Q: What is the target?

A: A BolA family transcriptional regulator from Pseudomonadota. The site is a group of helical residues plus neighboring loops and strands.

Q: The target sequence, possibly one domain of the protein, is METSETSETSMVTPEDIKSWITEKLPCDYIELDGDGQHFQAVIVSPAFAGKNTIQQHRLVYDALGTRMHAQIHALSMKTYTPEDWAAR

The starting design, a 90-residue minibinder, is SMTIKEFLQKVAQRMLEVLEENPNAKRPYHELREVVMDFYEETDSPRHKEVLQQVYAGIIELQEAEPDLSMEEAYREVLKILDRVLAENQ

In silico complex, binder last:
């Protein structure tokens, strides 16, 4: 169905979110999990260096852009620099 | 200069305005965190920035514990977070 509604595939997947973030944010490591409604991310990026959690999260939300408002119901995230990730 | 109490009252007032503008928000925690991020970027006070980081952390914990609250319910819980952070910074 090129316009058929029999294949409703508009549900956001973890892979969608992962792709959207990595298109704009350099990531040394990224893991997305979720059930279509609530998503959890671990994001490791050198772009986070020198930034606190609020600033790091702003970078992720900026990378997602309108998708955060339109397509993602709930996203929790843990953000790390590569150095902090290695030292965990 | 603005006290921490006066500052957090301004944060709470902005959150109320966001609730009134969008009472059926589909992403309540995103809306409320965005208020915190906006205030963080606007203030020049290191003390206010530190307090906002504590508020932000509280909202993260709240979302993890109660991810499906309505906008009004989330707002009311965040007010409790603001009160707790104020008490811890007096």
């Amino acid at each position: 169905m090129e316009t058929s509604e029999t294949s409703e595939t508009s549900m956001v997947t973890p892979e969608d979110i992962k792709s959207w973030i990595t298109e704009k944010l350099p990531c040394d490591y990224i893991e997305l999990d979720g059930d279509g409604q609530h998503f959890q991310a671990v994001i490791v990026s050198p772009a986070f260096a020198g930034k606190n959690t609020i600033q790091q999260h702003r970078l992720v939300y900026d990378a997602l852009g309108t998708r955060m408002h339109a397509q993602i119901h709930a996203l929790s995230m843990k953000t790390y620099t590569p150095e902090d990730w290695a030292a965990r | 200069s603005m006290t921490i109490k006066e500052f957090l009252q301004k944060v709470a007032q902005r959150m109320l305005e966001v609730l009134e503008e969008n009472p059926n928000a589909k992403r309540p925690y995103h809306e409320l965190r965005e208020v915190v991020m906006d205030f963080y970027e606007e203030t020049d006070s290191p003390r206010h920035k530190e307090v906002l980081q504590q508020v932000y952390a509280g909202i993260i914990e709240l979302q993890e514990a109660e991810p499906d609250l309505s906008m009004e319910e989330a707002y009311r819980e965040v007010l409790k977070i603001l009160d707790r952070v104020l008490a811890e910074n007096q």

What is the evidence?

A: Every structure and outcome here is computed, and none is measured. Each design is compared with the running best, initially the starting design.

Q: What does D38N+Q63R+P67H+D68L do? Binder D38 forms a salt bridge with target R58, Q63 grazes target A74 and L75, and loop residues P67 and D68 meet target H38 by packing and hydrogen bonding, respectively.

A: Predicted binding is far weaker, so the starting design stays. H67 packs against and hydrogen-bonds to target H73, but the other new residues find no lasting partner, and binder K26 loses its backbone bond to H73. The combined losses probably hurt, though no edit can be singled out.

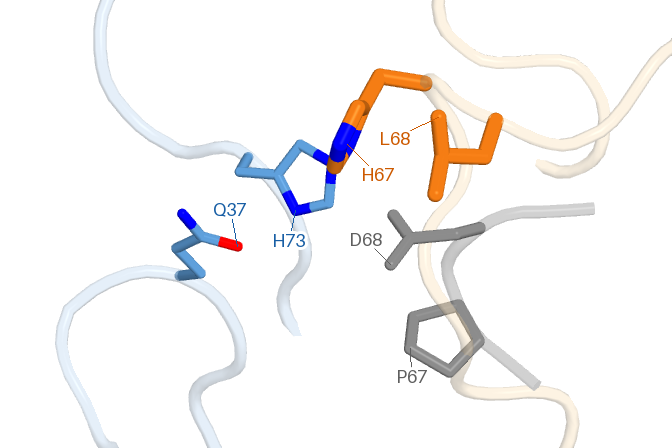
P67H and D68L near target Q37 and H73, with the old binder laid onto the new pose; old side chains are gray, new ones orange and target residues blue. Throughout, dashed lines are the polar contacts of just the one model drawn; the text counts only contacts that most of the models share.

Q: What about E41Q alone? E41, in the binder's second helix, also forms a salt bridge with target R58.

A: It comes out behind in the prediction and is dropped. Q41 keeps no stable contact, and binder R27 stops packing against target I72. Glutamine has glutamate's length without its charge, so the attraction to arginine seems to matter.

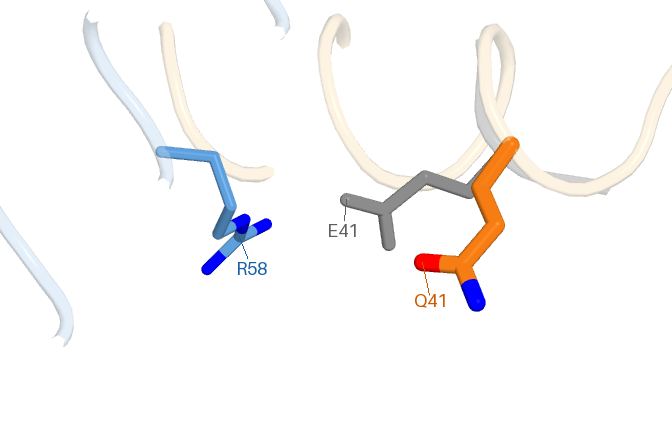
E41Q with target R58.

Q: And H30Y? Binder H30, in the second helix, lies against target Y61, M68 and H69 and hydrogen-bonds to H69.

A: This design is expected to be a stronger binder and becomes the running best. Y30 has the same partners and the same hydrogen bond. Its larger ring may cover this partly hydrophobic patch more fully, but the contacts alone don't explain the gain.

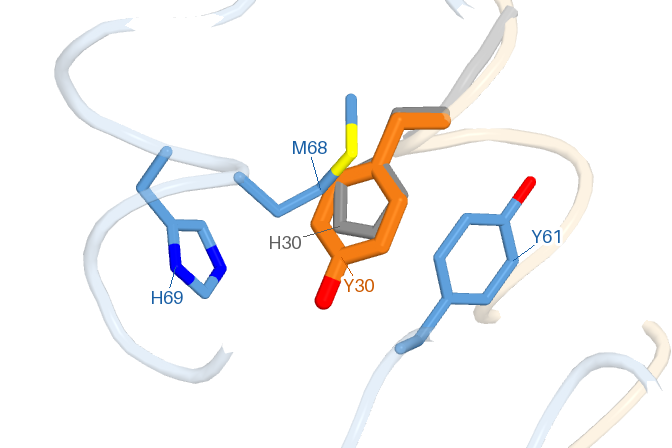
H30Y with target Y61, M68 and H69.

Q: How does I60E fare? I60, in the binder's third helix, only brushes target T53 and H57.

A: The prediction is essentially unchanged, and I60 stays. E60 brushes the same residues plus target M77, apparently without finding a firm partner for its charge.

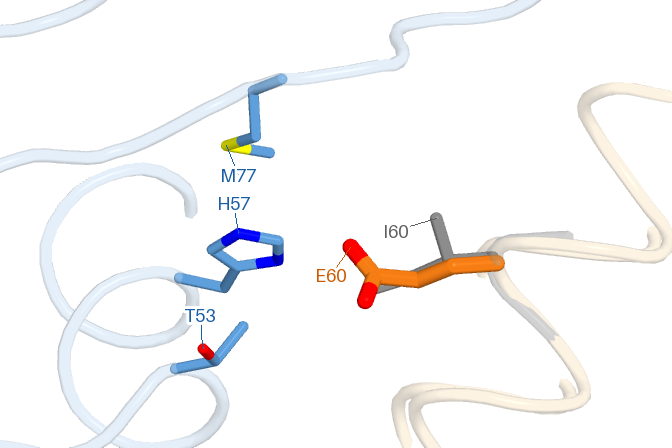
I60E with target T53, H57 and M77.

Q: What happens to E41Q with Y30 in place? Binder E41 still pairs with target R58.

A: The calculation disfavors it again, so E41 remains. Q41 makes only glancing contact with R58, which supports the inference that a neutral amide cannot replace this charge.

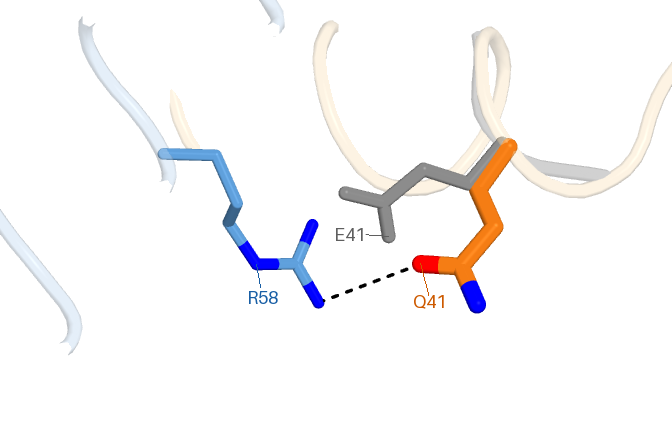
E41Q beside target R58.

Q: What does Y30M do? Binder Y30 packs against target Y61, M68 and H69, with a hydrogen bond to H69.

A: It comes out about level in the prediction, and Y30 is retained. M30 covers Y61 and M68 but leaves H69, while binder M37 gains packing against target H57. Hydrophobic bulk may count for more here than the hydrogen bond.

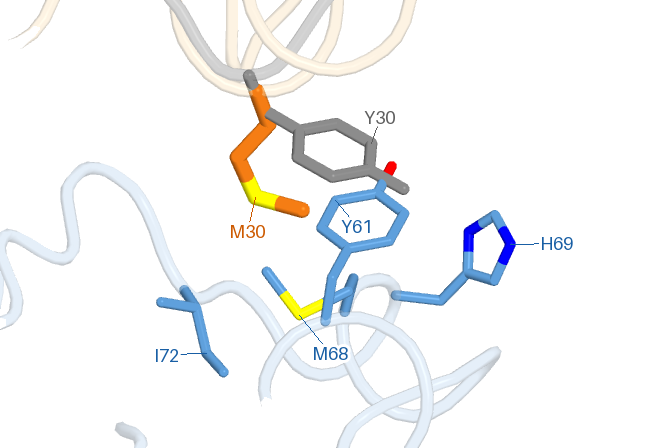
Y30M with target Y61, M68, H69 and I72.

Q: And L52N? Binder L52, in the third helix, has only marginal contact with target I54.

A: By the model, this design is less likely to bind, and it is set aside. N52 is just as marginal, so the contacts offer no explanation. Asparagine is polar and a poorer helix former than leucine, and may unsettle the binder itself.

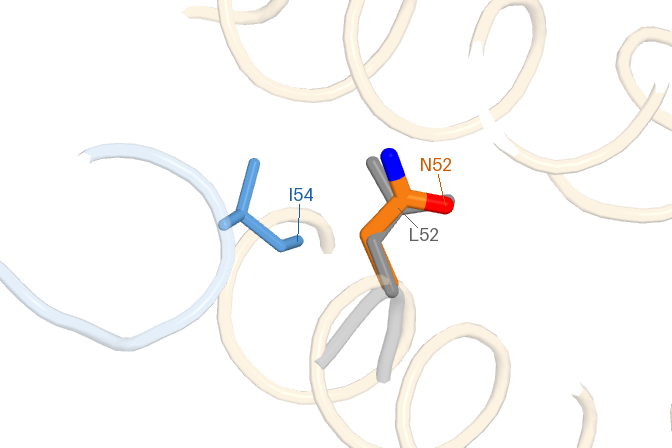
L52N with target I54.

Q: What about K26L+R33I+Y40N+D68K? Binder K26 bonds through its backbone to target H73, and R33 hydrogen-bonds to target Y61. Y40 hydrogen-bonds to target N52 and rests on I54 and Q55, while D68 bonds to target H38 and H73.

A: Predicted binding is weaker, and none is kept. L26, I33 and N40 merely pack against target H73, Y61 and I54, respectively, and K68 skims target D35 and H38. Binder E41 also loses its salt bridge. New packing elsewhere, including against target H57, seems not to repay the lost polar bonds.

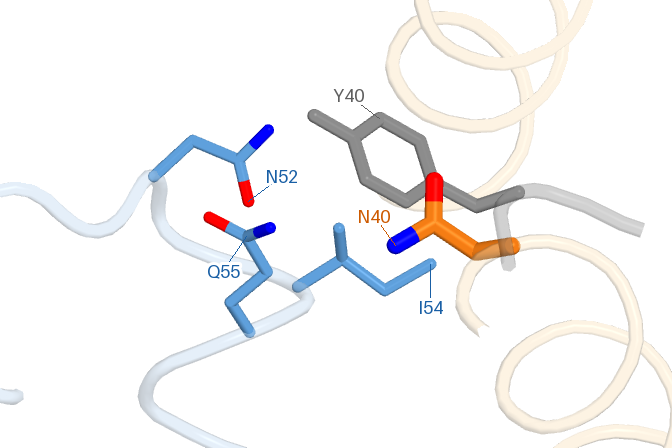
Y40N with target N52, I54 and Q55.

Q: How does K26I+E34K+Y40L+Q53E fare? Binder K26 and Y40 start with those same contacts, E34 forms a salt bridge with target R58, and Q53 packs against and hydrogen-bonds to target N52.

A: It falls far behind in the prediction and is discarded. E53 preserves the N52 contacts, but I26 hardly reaches H73, L40 holds only target I54, and K34 has no regular partner. A positive charge near R58 and the missing tyrosine are both plausible causes.

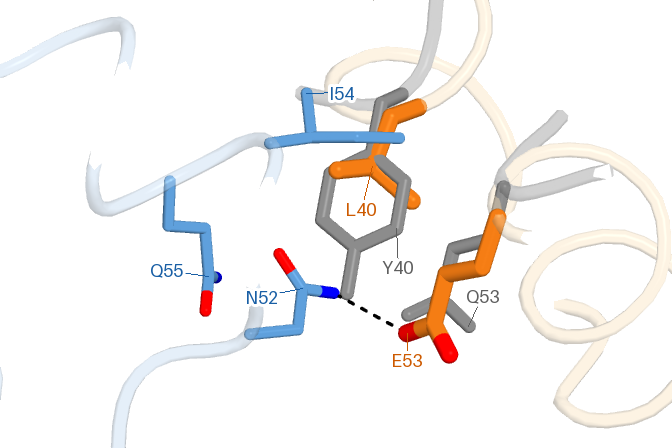
Y40L and Q53E with target N52, I54 and Q55.

Q: What does I4V+K26P+R27N+Q63N do? Binder I4, in the first helix, has no steady target contact. In the loop, K26 bonds to target H73, and R27 hydrogen-bonds to the target backbone at M68, H69, A70 and I72 while packing along that stretch. Q63 grazes target A74 and L75.

A: The calculation favors it, and all four edits enter the running best. P26 keeps the backbone bond and adds packing against H69 and A70. N27 bonds to the backbone of I72 and H73, and binder E31 gains a hydrogen bond to H69. V4 and N63 make no lasting contact. Proline may stiffen the loop in a shape that suits the shorter asparagine, though the credit belongs to the whole set.

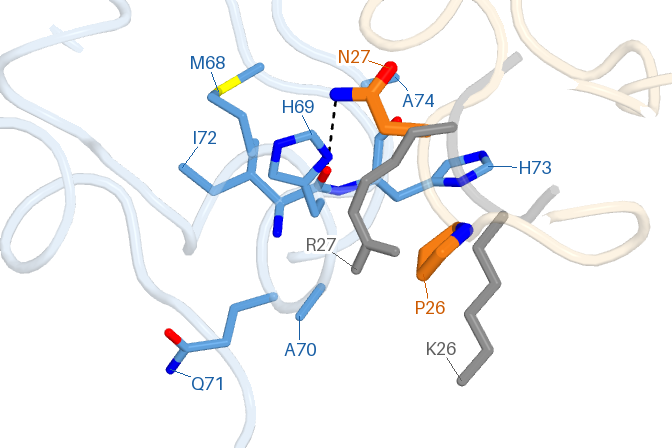
R27N and K26P with target M68 through A74.

Q: What about Y40L by itself? Binder Y40, in the second helix, hydrogen-bonds to target N52 and rests on I54 and Q55.

A: It is expected to be a much weaker binder, so Y40 stays. L40 reaches only I54. Binder Q53 shifts onto I54 and loses its bond to N52, and binder Y56 leaves target T53. Tyrosine's long ring and hydroxyl probably organize this corner in a way leucine cannot.

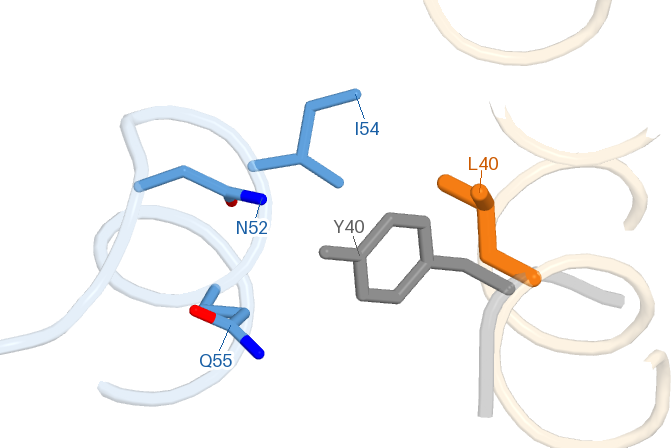
Y40L with target N52, I54 and Q55.

Q: And Y30F+M37I+Y56F+P67E? Binder Y30 lies against target Y61, M68 and H69, and M37 against target I54, R58 and Y61. Y56 packs against target T53, I54 and H57 and hydrogen-bonds to H57. P67 rests on target H38.

A: This design comes out behind in the prediction and is not kept. F30 trades H69 for target I72 and L75 and gains a backbone bond with Y61, I37 adds H57, and E67 stays on H38. F56 lacks the hydroxyl that bonded to H57, and binder N27 loses its bond to I72. Those polar losses may outweigh the added packing, but the edits can't be separated.

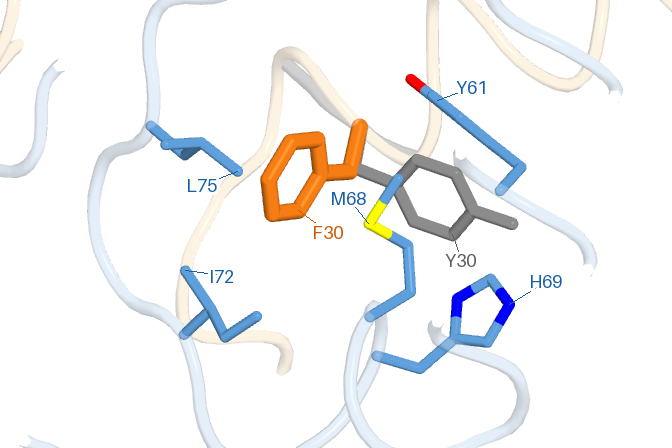
Y30F with target Y61, M68, H69, I72 and L75.

Q: What does D38N do alone? Binder D38, in the second helix, forms a salt bridge with target R58.

A: Predicted binding is about the same, and D38 remains. N38 hydrogen-bonds to R58, while binder P26 slips off target A70. With binder E41 supplying a charge nearby, a neutral partner seems sufficient here.

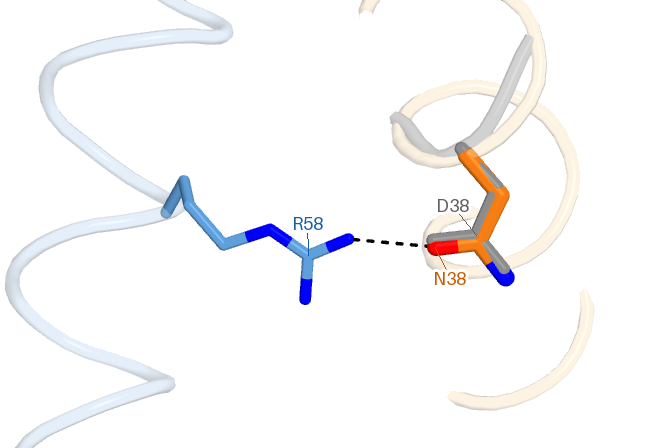
D38N with target R58.

Q: How does I60E fare on the present running best? Binder I60 still only brushes target T53 and H57.

A: Here it comes out ahead in the prediction and is carried forward. E60's own contacts with T53, H57 and M77 remain light, but binder N63 now hydrogen-bonds to the backbone of target L75. The earlier I60E design had Q63, so the benefit may depend on this neighbor.

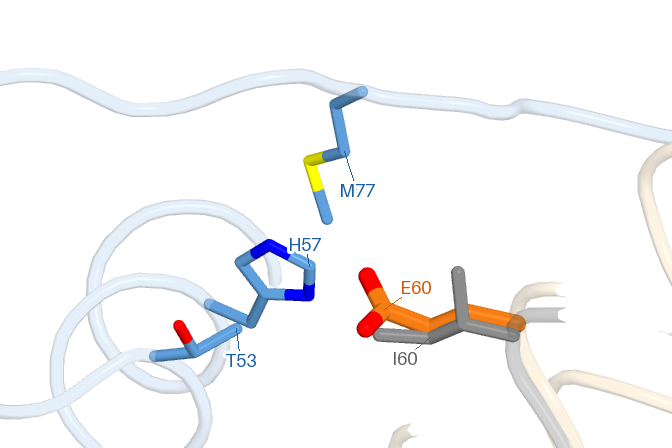
I60E beside target T53, H57 and M77.

Q: What about Y30R+Y40L? Binder Y30 covers target Y61, M68 and H69, while Y40 engages target N52, I54 and Q55.

A: The model makes it far less likely to bind, and both edits are dropped. R30 keeps its patch and hydrogen-bonds to H69, but L40 holds only I54. Binder Q53 loses its bond to N52 and P26 leaves target H69 and A70, although binder E34 regains a salt bridge with target R58. Y40L alone brings a large predicted loss, so this says little about arginine.

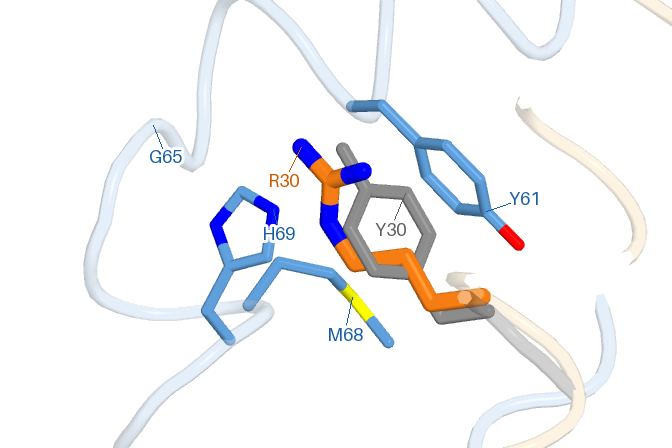
Y30R with target Y61, G65, M68 and H69.

Q: And F39A? Binder F39, in the second helix, has no regular contact with the target.

A: The calculation shows no real difference, and the running best stands. A39 makes no contact either, so the interface appears not to need this ring.

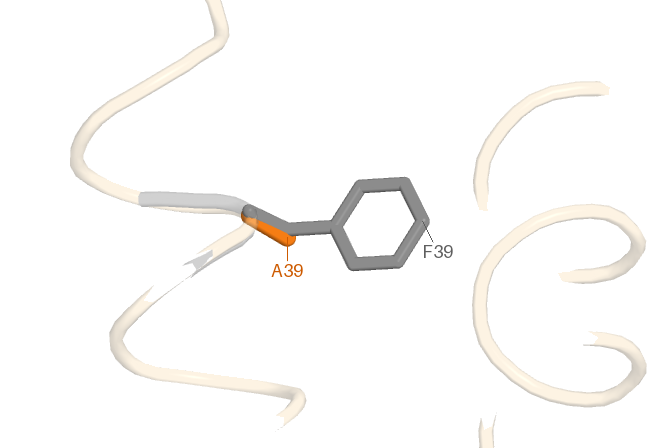
F39A, with no target residue close enough to draw.

Q: What does R33L+F39A do? Binder R33, in the second helix, hydrogen-bonds to target Y61, and F39 has no target partner.

A: Predicted binding is stronger, and the pair joins the running best. L33 only grazes Y61 and A39 stays out of contact, but binder E60 gains a hydrogen bond to target H57. Since F39A alone changes little, R33L probably drives the gain, perhaps with its help. Replacing the long, charged arginine may let the helices settle closer to the target.

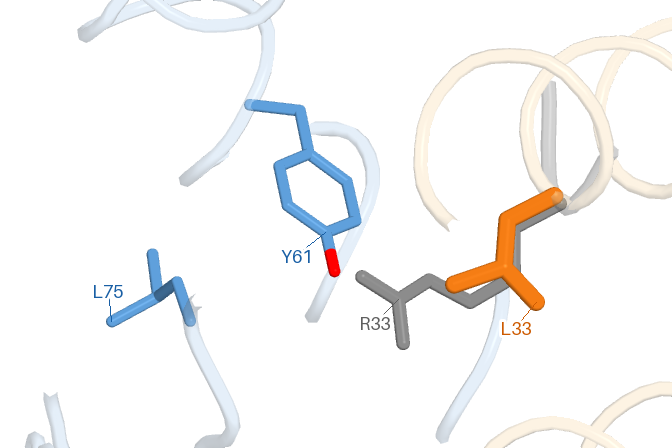
R33L with target Y61 and L75.

Q: How does P67V fare? P67, in a binder loop, rests against target H38.

A: The prediction barely moves, so P67 is retained. V67 has no stable contact, but binder E66 takes up packing against H38 and hydrogen-bonds to target Q40. Binder E60 loses its bond to H57 and D68 its packing against H38, so gains and losses seem to cancel.

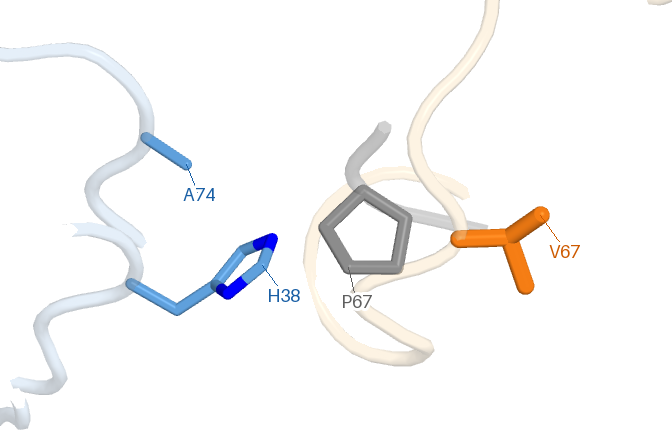
P67V with target H38 and A74.

Q: Which design is best overall?

A: The one carrying I4V+K26P+R27N+H30Y+R33L+F39A+I60E+Q63N. It is expected to be a much stronger binder than the start, and its interface is modelled with confidence.

Its sequence is SMTVKEFLQKVAQRMLEVLEENPNAPNPYYELLEVVMDAYEETDSPRHKEVLQQVYAGIEELNEAEPDLSMEEAYREVLKILDRVLAENQ

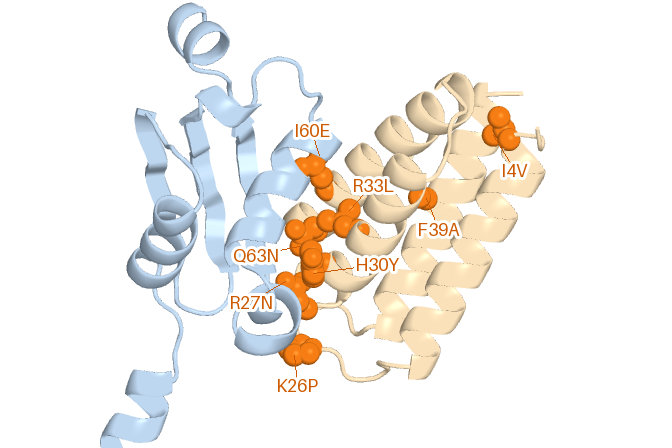
The final complex, with the target pale blue, the binder pale orange and side chains that differ from the start as orange spheres.

Q: What does this target want from a binder?

A: The predictions most clearly favor tyrosine at binder position 40, spanning target N52, I54 and Q55, and a negative charge at 41 facing target R58. Position 38 accepts aspartate or asparagine. Position 30 suits a large hydrophobic side chain, tyrosine or methionine, over target Y61 and M68.

Other preferences rest on combined edits. Binder P26 and N27 fit the target stretch from H69 to H73, E60 and N63 reach target H57 and the L75 backbone, and leucine is favored over arginine at 33 alongside A39. Binder M37 and Y56 pack around target I54, Y56 bonds to H57, and D68 bonds to target H38 and H73, though none of these is changed alone.

The predictions argue against leucine at binder position 40, glutamine at 41 and asparagine at 52, and, less certainly, against lysine at 34 or removing the hydroxyl at 56.